# Mutating a minibinder against a DUF2808 domain-containing protein

The target was a DUF2808 domain-containing protein from Actinomycetota.

Target sequence: MKKLIAALLALNLLGMAPASAHQPVDLLNSDTTPSAGPLLVDGTVSFAVRASFTKAGQKKAFRAALKEGDQLDVQYLIIDKKPENKLKNSKLPLLVITSPSGKKTTMKFTERTEFLETYSRTMYLYLSRISEVAEPGIYSFMITARTKSAITLGVGAREVPGEVLRGQ

Starting minibinder: DIREYLRLQAEFVEKRRRVREEARRRGLGPYWVKREYGRIFAEMFPKLLEANEEYERRERERQ

The two are predicted to dock like this:
């Protein structure tokens, strides 16, 4: 009961509702590098970046722009259905985030928290979340598959319309 | 609003966790768990949907 109350208070942060209101961005097989992938023009706006892979070694990437004082919010989710919910963490795609200054962060799986996306009636699992003050500039997100799988990345927290650019 | 939506999400998740815990304690199979998940969904989904729609409505009014 104390954990439920604490979790409810933590969920009061905007980052806990991103999947239900995120604008979808489907990564394409041609989105193999950050420069080839889409640019989230305002990385504080809530996006649901979706990536699916048919085999190990496939790469998909995108970028997000953040300004000085912005918050970097990144959430790693999988659908709570077979086969994704039966994949060991060691088999799920790796996400490496590269900051504007070149700092690399590999997302670590620190949780397994259920979340119902109400409009699609779809259960998801949060596996990792990052919330920190951003470096101003362009962040690069590289996803590398370790088997056939699919993931959703929540980026941003503001539930307003956002812009996605391709062919930059 | 967002606080009620998050409260309902936490309640939904906790009810599902208790189903898994009971199934483990009593040795109940996956079909029993699936049935109980369906019961929880039928109970809570209308509440979750209503709360989410209210949150979305308020967000539109703020813009």
């Amino acid at each position: 009961m104390k954990k439920l109350i604490a979790a409810l208070l933590a969920l009061n942060l905007l980052g806990m509702a991103p999947a239900s209101a995120h604008q979808p961005v489907d990564l394409l097989n041609s989105d193999t590098t950050p420069s080839a992938g889409p640019l989230l023009v305002d990385g504080t706006v809530s996006f649901a970046v979706r990536a699916s892979f048919t085999k190990a070694g496939q790469k998909k990437a995108f970028r997000a722009a953040l300004k000085e004082g912005d918050q970097l919010d990144v959430q790693y989710l999988i659908i709570d259905k077979k086969p994704e919910n039966k994949l060991k963490n060691s088999k799920l795609p790796l996400l490496v985030i590269t900051s504007p200054s070149g700092k690399k962060t590999t997302m670590k799986f620190t949780e397994r928290t259920e979340f119902l996306e109400t409009y699609s009636r779809t259960m998801y699992l949060y596996l990792s979340r990052i919330s920190e003050v951003a470096e101003p500039g362009i962040y690069s997100f590289m996803i590398t598959a370790r088997t056939k799988s699919a993931i959703t990345l929540g980026v941003g927290a503001r539930e307003v319309p956002g812009e996605v650019l391709r062919g930059q | 609003d967002i606080r009620e939506y998050l409260r309902l999400q936490a309640e939904f998740v906790e009810k599902r966790r208790r189903v898994r815990e009971e199934a483990r304690r009593r040795g109940l199979g996956p079909y029993w768990v699936k049935r109980e998940y369906g019961r929880i969904f039928a109970e809570m989904f209308p509440k979750l949907l209503e709360a989410n729609e209210e949150y979305e409505r308020r967000e539109r009014e703020r813009q």

All structures and binding outcomes here were predicted computationally, and none was measured in an experiment.

## The first helix and its neighbours

The predicted effect of E14P was much weaker binding than with the starting design. Binder Glu14, in the first helix, had only grazed target Leu4, yet the mutant could not be placed reliably on the target. Proline lacks the backbone NH needed for helical hydrogen bonding, so it probably distorted the helix. The starting design remained the template, meaning the best design so far, from which each mutant was made.

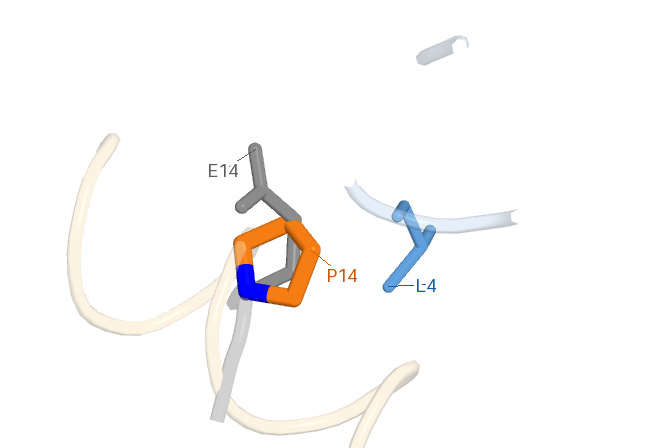
E14P is overlaid on the earlier pose near target Leu4, with the old side chain gray, the new one orange and the target blue. Only one of the repeated predictions is pictured each time, with dashes for its possible hydrogen bonds; the text counts only contacts that most of the models share.

For Q9A/E53I, the predicted verdict was a large loss. Binder Gln9 had rested against target Phe115 and hydrogen-bonded to the backbone of Leu116, while binder Glu53 lay against target Tyr119. Alanine cannot make that side-chain hydrogen bond, a plausible cause, but the mutant's pose was uncertain and the two effects could not be separated.

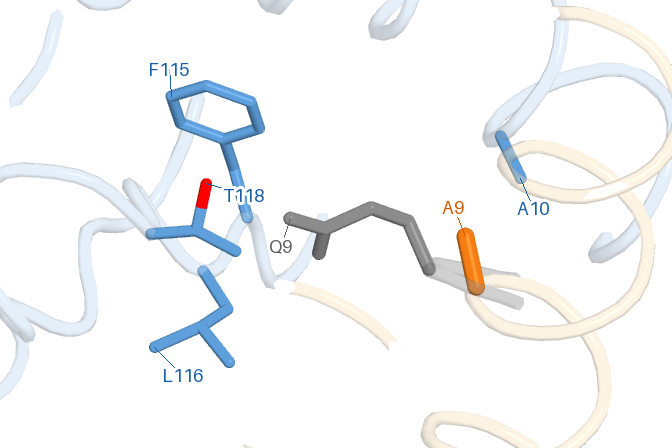
Q9A is shown with target Ala10, Phe115, Leu116 and Thr118.

## The hydrophobic patch around target Leu116

What F12D/F45K/E59R did was sharply reduce predicted binding. Binder Phe12 had covered target Leu116 and Met123, and binder Phe45 had leaned on target Thr118 and Arg121, whereas binder Glu59 scarcely reached target Glu159. No dependable complex emerged. Charged groups are costly to bury, so replacing two contacting rings with them probably did most of the harm.

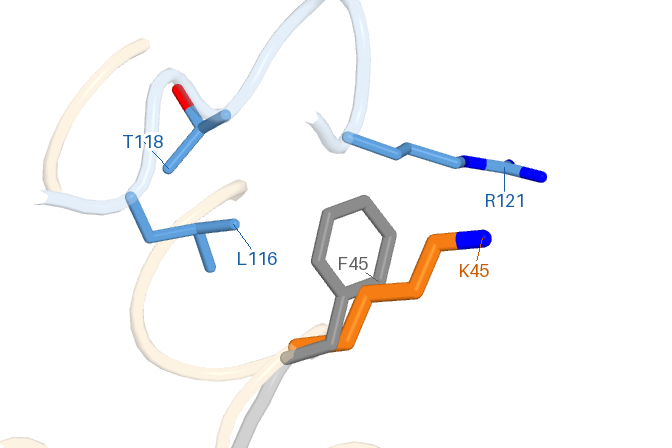
F45K is overlaid on the earlier pose beside target Leu116, Thr118 and Arg121.

After F12V/L48M/L49S, the computed affinity was far lower. Binder Leu48 had been marginal to the interface, but Phe12 had covered the hydrophobic patch and Leu49 had met target Tyr119. Valine and serine offer less nonpolar surface than the residues they replaced, which may explain why the mutant found no well-defined position.

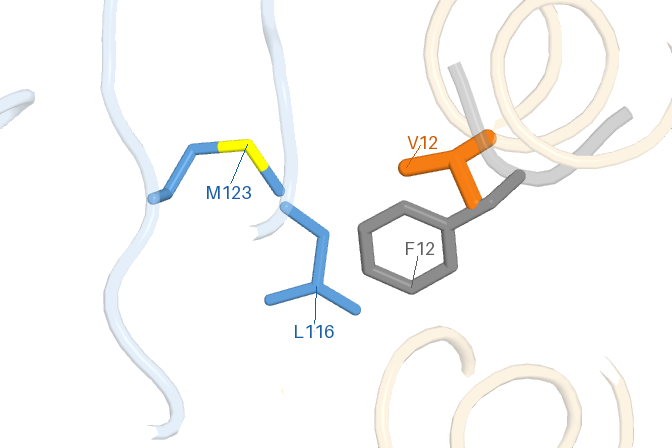
F12V is shown with target Leu116 and Met123.

## The strand carrying target Glu114

Applied to the template, Q9N/V13Q strongly disfavored predicted binding. Both binder residues had faced one target strand, Gln9 at Phe115 and Leu116, and Val13 at Glu114. Asparagine shortened the first side chain, while glutamine made the second longer and polar. With no trustworthy pose, the contacts did not reveal which change mattered.

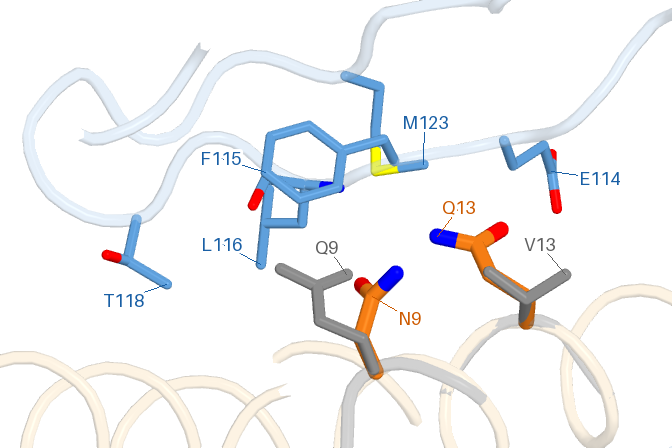
Q9N/V13Q is overlaid on the earlier pose along target Glu114, Phe115 and Leu116.

For modelled binding, F12W/E14K/R16P was severely detrimental. Binder Arg16 had formed a salt bridge with target Glu114 and shared target Met123 with binder Phe12. Proline removed that charge and probably disrupted the helix. The mutant's placement was unresolved, however, and the bulkier Trp12 or the charge reversal at peripheral position 14 could also have contributed.

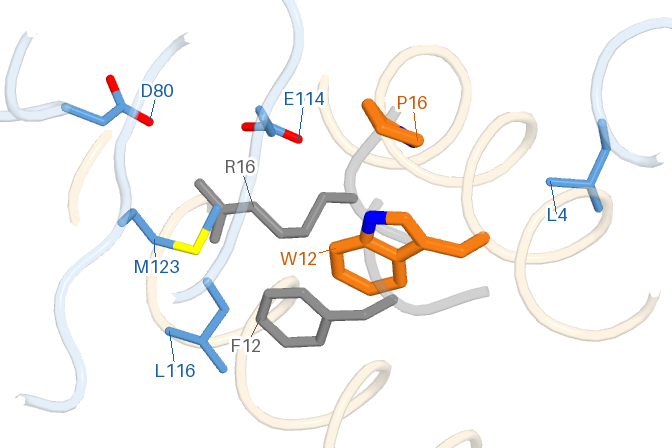
F12W and R16P are overlaid on the earlier pose near target Glu114, Leu116 and Met123.

The predicted effect of R20Y/Q63I was much weaker binding. Binder Arg20 had also formed a salt bridge with target Glu114, and the binder's terminal Gln63 had touched target Val160. The mutant had no reliable pose. Uncharged tyrosine could not preserve the ion pair, which suggested a cause without clearing Q63I.

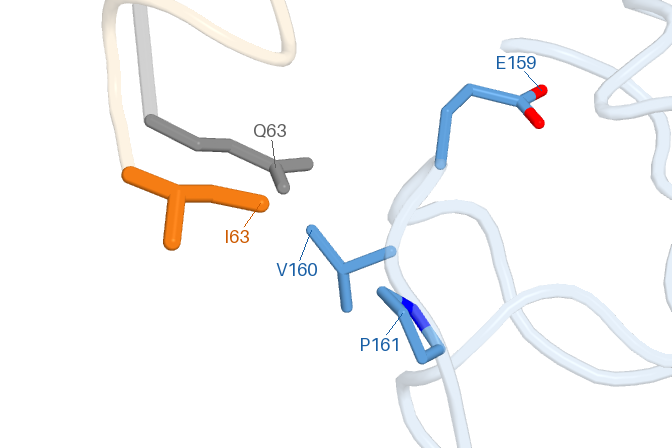
Q63I is shown with target Glu159, Val160 and Pro161.

## The second helix and the target loops

For N52K/Y55W, the computed verdict was a gain. Binder Asn52 had hydrogen-bonded to target Thr118 and contacted Tyr119; Lys52 gave up the bond but lay against both. Binder Trp55 kept the old tyrosine's contact with target Glu159 and also reached Pro18. Meanwhile, target Thr118 gained a hydrogen bond from binder Tyr5 and a contact from binder Leu49. The larger side chains may have fitted the loops better, although neither was tested alone. This mutant became the template.

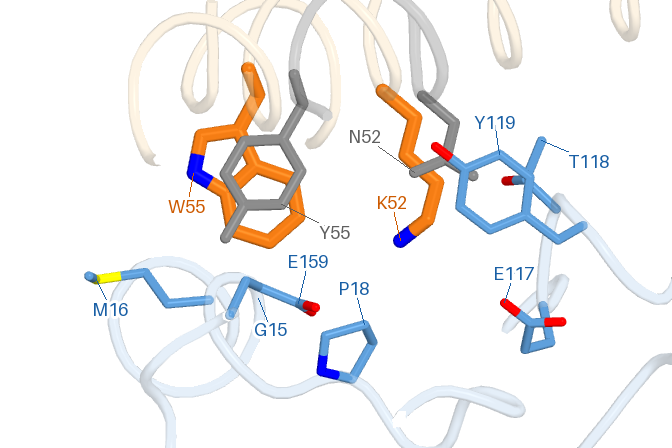
N52K/Y55W is shown with target Pro18, Thr118, Tyr119 and Glu159.

What F12E/E53D/E59K did was greatly reduce expected binding. Binder Glu53 and Glu59 had only brushed target Tyr119 and Glu159, respectively, so Phe12 supplied the substantial contact at stake. The complex was poorly defined, probably because a carboxylate suited target Leu116 and Met123 much less than a phenyl ring did.

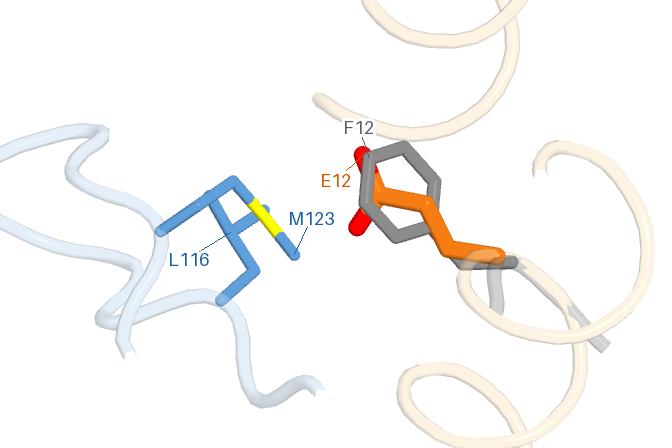
F12E is overlaid on the earlier pose beside target Leu116 and Met123.

After Y5L/V13Q/W55Y, the predicted affinity was lower. The mutations removed the binder's Tyr5 from target Thr118, replaced its Val13 beside target Glu114, and reverted the tryptophan that had spanned target Pro18 and Glu159. Reduced aromatic surface was one possible explanation, but without a credible pose the loss could not be assigned.

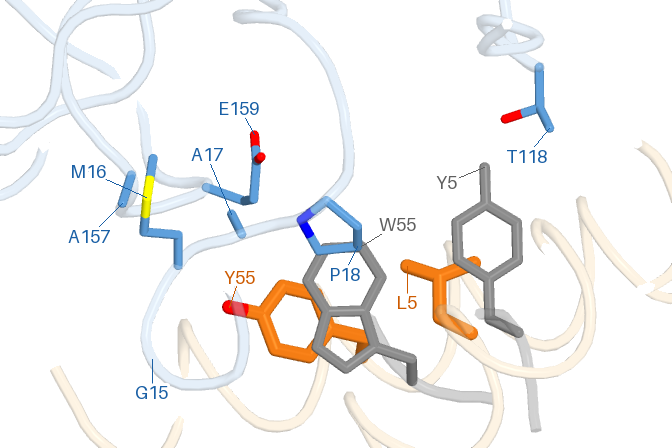
W55Y and Y5L are shown with target Pro18, Thr118 and Glu159.

Applied to the template, E59W disfavored modelled binding. Binder Glu59 had hardly met target Glu159, whereas tryptophan pressed against both Glu159 and Val160. However, the binder shifted, and its Trp55 and Gln63 lost their respective contacts with those same residues. The shift also separated binder Glu56 from the like-charged target Glu159, but the disturbance apparently outweighed that relief. The mutation was not kept.

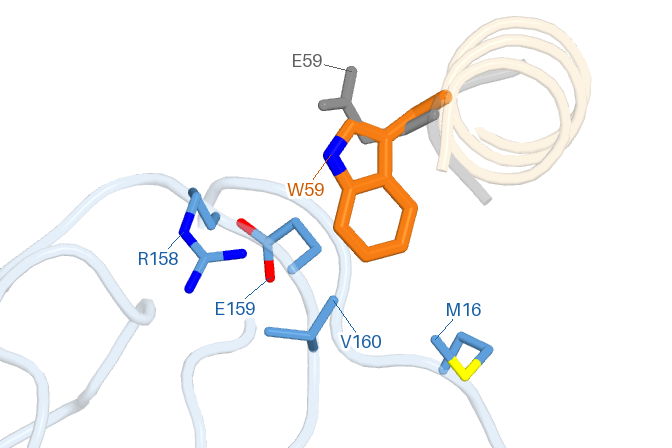
E59W is shown with target Met16, Arg158, Glu159 and Val160.

## The target segment from Phe115 to Thr118

For predicted binding, Y5F/F45Y/E53I was beneficial. Binder Tyr45 retained the ring's contacts with target Thr118 and Arg121 and added a hydrogen bond to the Thr118 backbone. Binder position 5 traded its hydrogen bond to target Thr118 for nonpolar contact with Phe115. Binder Ile53, like the glutamate before it, only skimmed target Tyr119, and binder Glu56 gained a hydrogen bond to target His22. Each ring may have become better matched to its surroundings, but no mutation was isolated. All three entered the template.

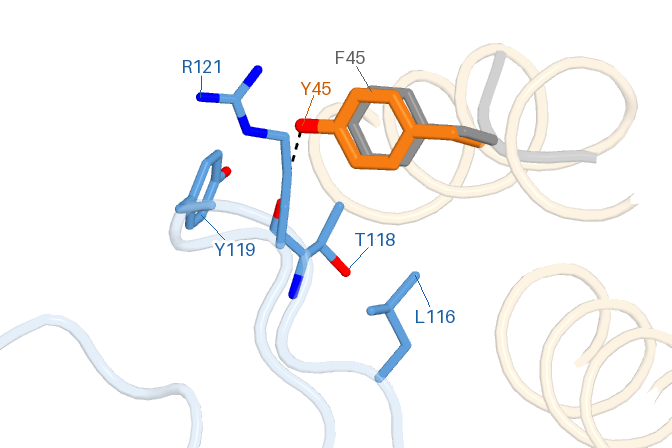
F45Y is shown with target Leu116, Thr118, Tyr119 and Arg121.

The expected effect of Q9N/R16K was much weaker binding. Binder Asn9 preserved the contact with target Phe115 and the hydrogen bond to the Leu116 backbone. Binder Lys16, in contrast, lost the salt bridge to target Glu114 and most of its contact with Met123. The bond from binder Glu56 to target His22 also disappeared. These changes pointed toward R16K, since lysine lacks arginine's reach and broad guanidinium group, although Q9N had appeared in an earlier losing mutant too.

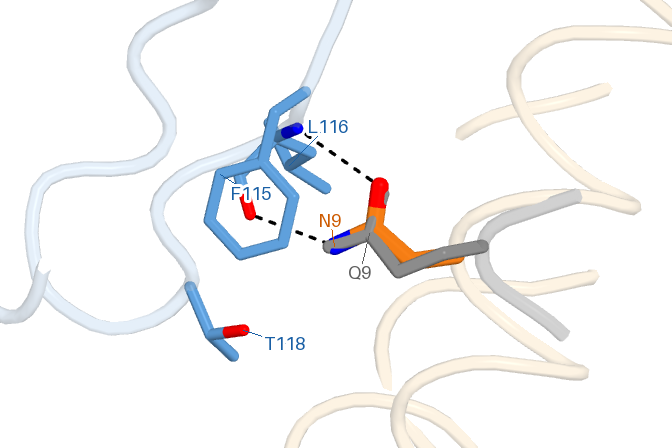
Q9N is shown with target Phe115, Leu116 and Thr118.

## The binder's amino terminus and the flanks of the interface

For I2G, the predicted verdict was a gain. Neither isoleucine nor glycine at this binder loop position made lasting contact with the target, and binder Glu56 lost its hydrogen bond to target His22. The contacts therefore did not explain the improvement. Gly2 was carried into the template.

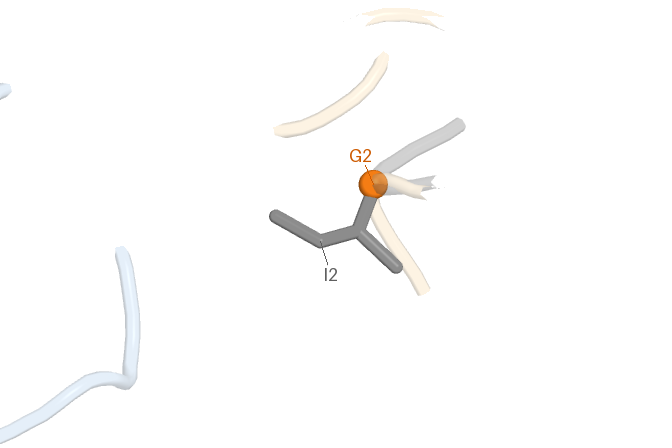
I2G is shown with the old binder overlaid on the new pose and no target residue near enough to draw.

What F41N/E54R/E59K did was cut computed binding steeply. Binder Phe41 had lain across target Leu116 and Arg121, but Asn41 made no persistent contact, and position 54 made none before or after. Binder Lys59 formed a salt bridge with target Glu159, which Glu59 had simply rested against. Elsewhere, binder Arg16 lost its bridge to target Glu114, binder Tyr45 left target Thr118 and its backbone for Leu116, and binder Phe5 picked up target Thr118. Removing Phe41 probably unsettled the center of the interface more than a peripheral ion pair could repay.

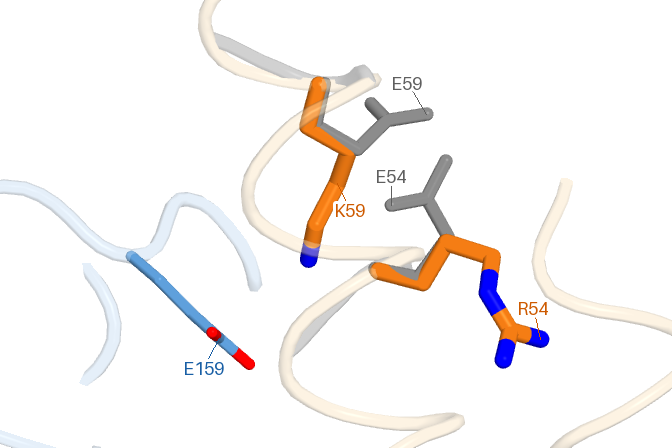
E59K and E54R are shown with target Glu159, the old binder overlaid on the new pose.

After R20Y, the expected affinity was far lower. Binder Arg20 had paired with target Glu114, whereas Tyr20 lay against target Val160 and Pro161 in a shifted pose. Binder Gln9, Arg16 and Lys52 lost their packing against target Leu116, Met123 and Thr118, respectively. This single mutation suggested that the salt bridge helped hold the whole binder in register, and it could account for the earlier result with R20Y/Q63I.

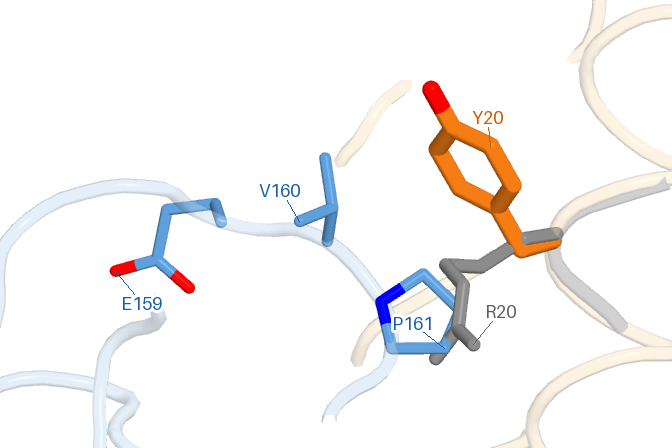
R20Y is shown with target Glu159, Val160 and Pro161, the old binder overlaid on the new pose.

## The interface as a whole

The best design carried I2G/Y5F/F45Y/N52K/E53I/Y55W. It was predicted to bind far better than the starting design, with a confidently modelled interface.

Final sequence: DGREFLRLQAEFVEKRRRVREEARRRGLGPYWVKREYGRIFAEMYPKLLEAKIEWERRERERQ

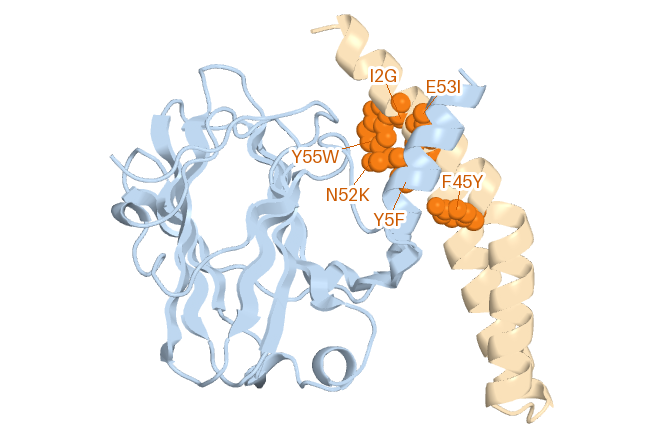
The final complex is shown with the target pale blue, the binder pale orange and the side chains that differ from the start as orange spheres.

Along the target strands, the predictions favored arginines at binder positions 16 and 20 to pair with target Glu114, with Val13 alongside. They favored phenylalanines at binder positions 12 and 41 over target Leu116 and its neighbours Met123 and Arg121. Binder Gln9 supplied an amide for the target backbone, and binder Phe5 a nonpolar ring for target Phe115.

At the target loops, the favored design used binder Tyr45 to hydrogen-bond to the backbone of target Thr118, and the aliphatic portions of binder Leu49 and Lys52 to cover target Thr118 and Tyr119. In the final model, target Glu159 paired with binder Lys52 and contacted the large ring of binder Trp55. Binder Glu56 hydrogen-bonded to target Tyr119 and the Ala21 backbone, and binder Ile53 met target Leu8. Glycine was preferred to isoleucine at binder position 2, for no evident reason.

The predictions disfavored proline in the first helix, tyrosine in place of Arg20 and a bulky tryptophan at position 59. Every mutant that replaced binder Gln9, Phe12, Val13, Arg16 or Phe41 also fared worse, although each carried other mutations. New contacts at the rim did not compensate when the central packing and the salt bridges to target Glu114 were disturbed.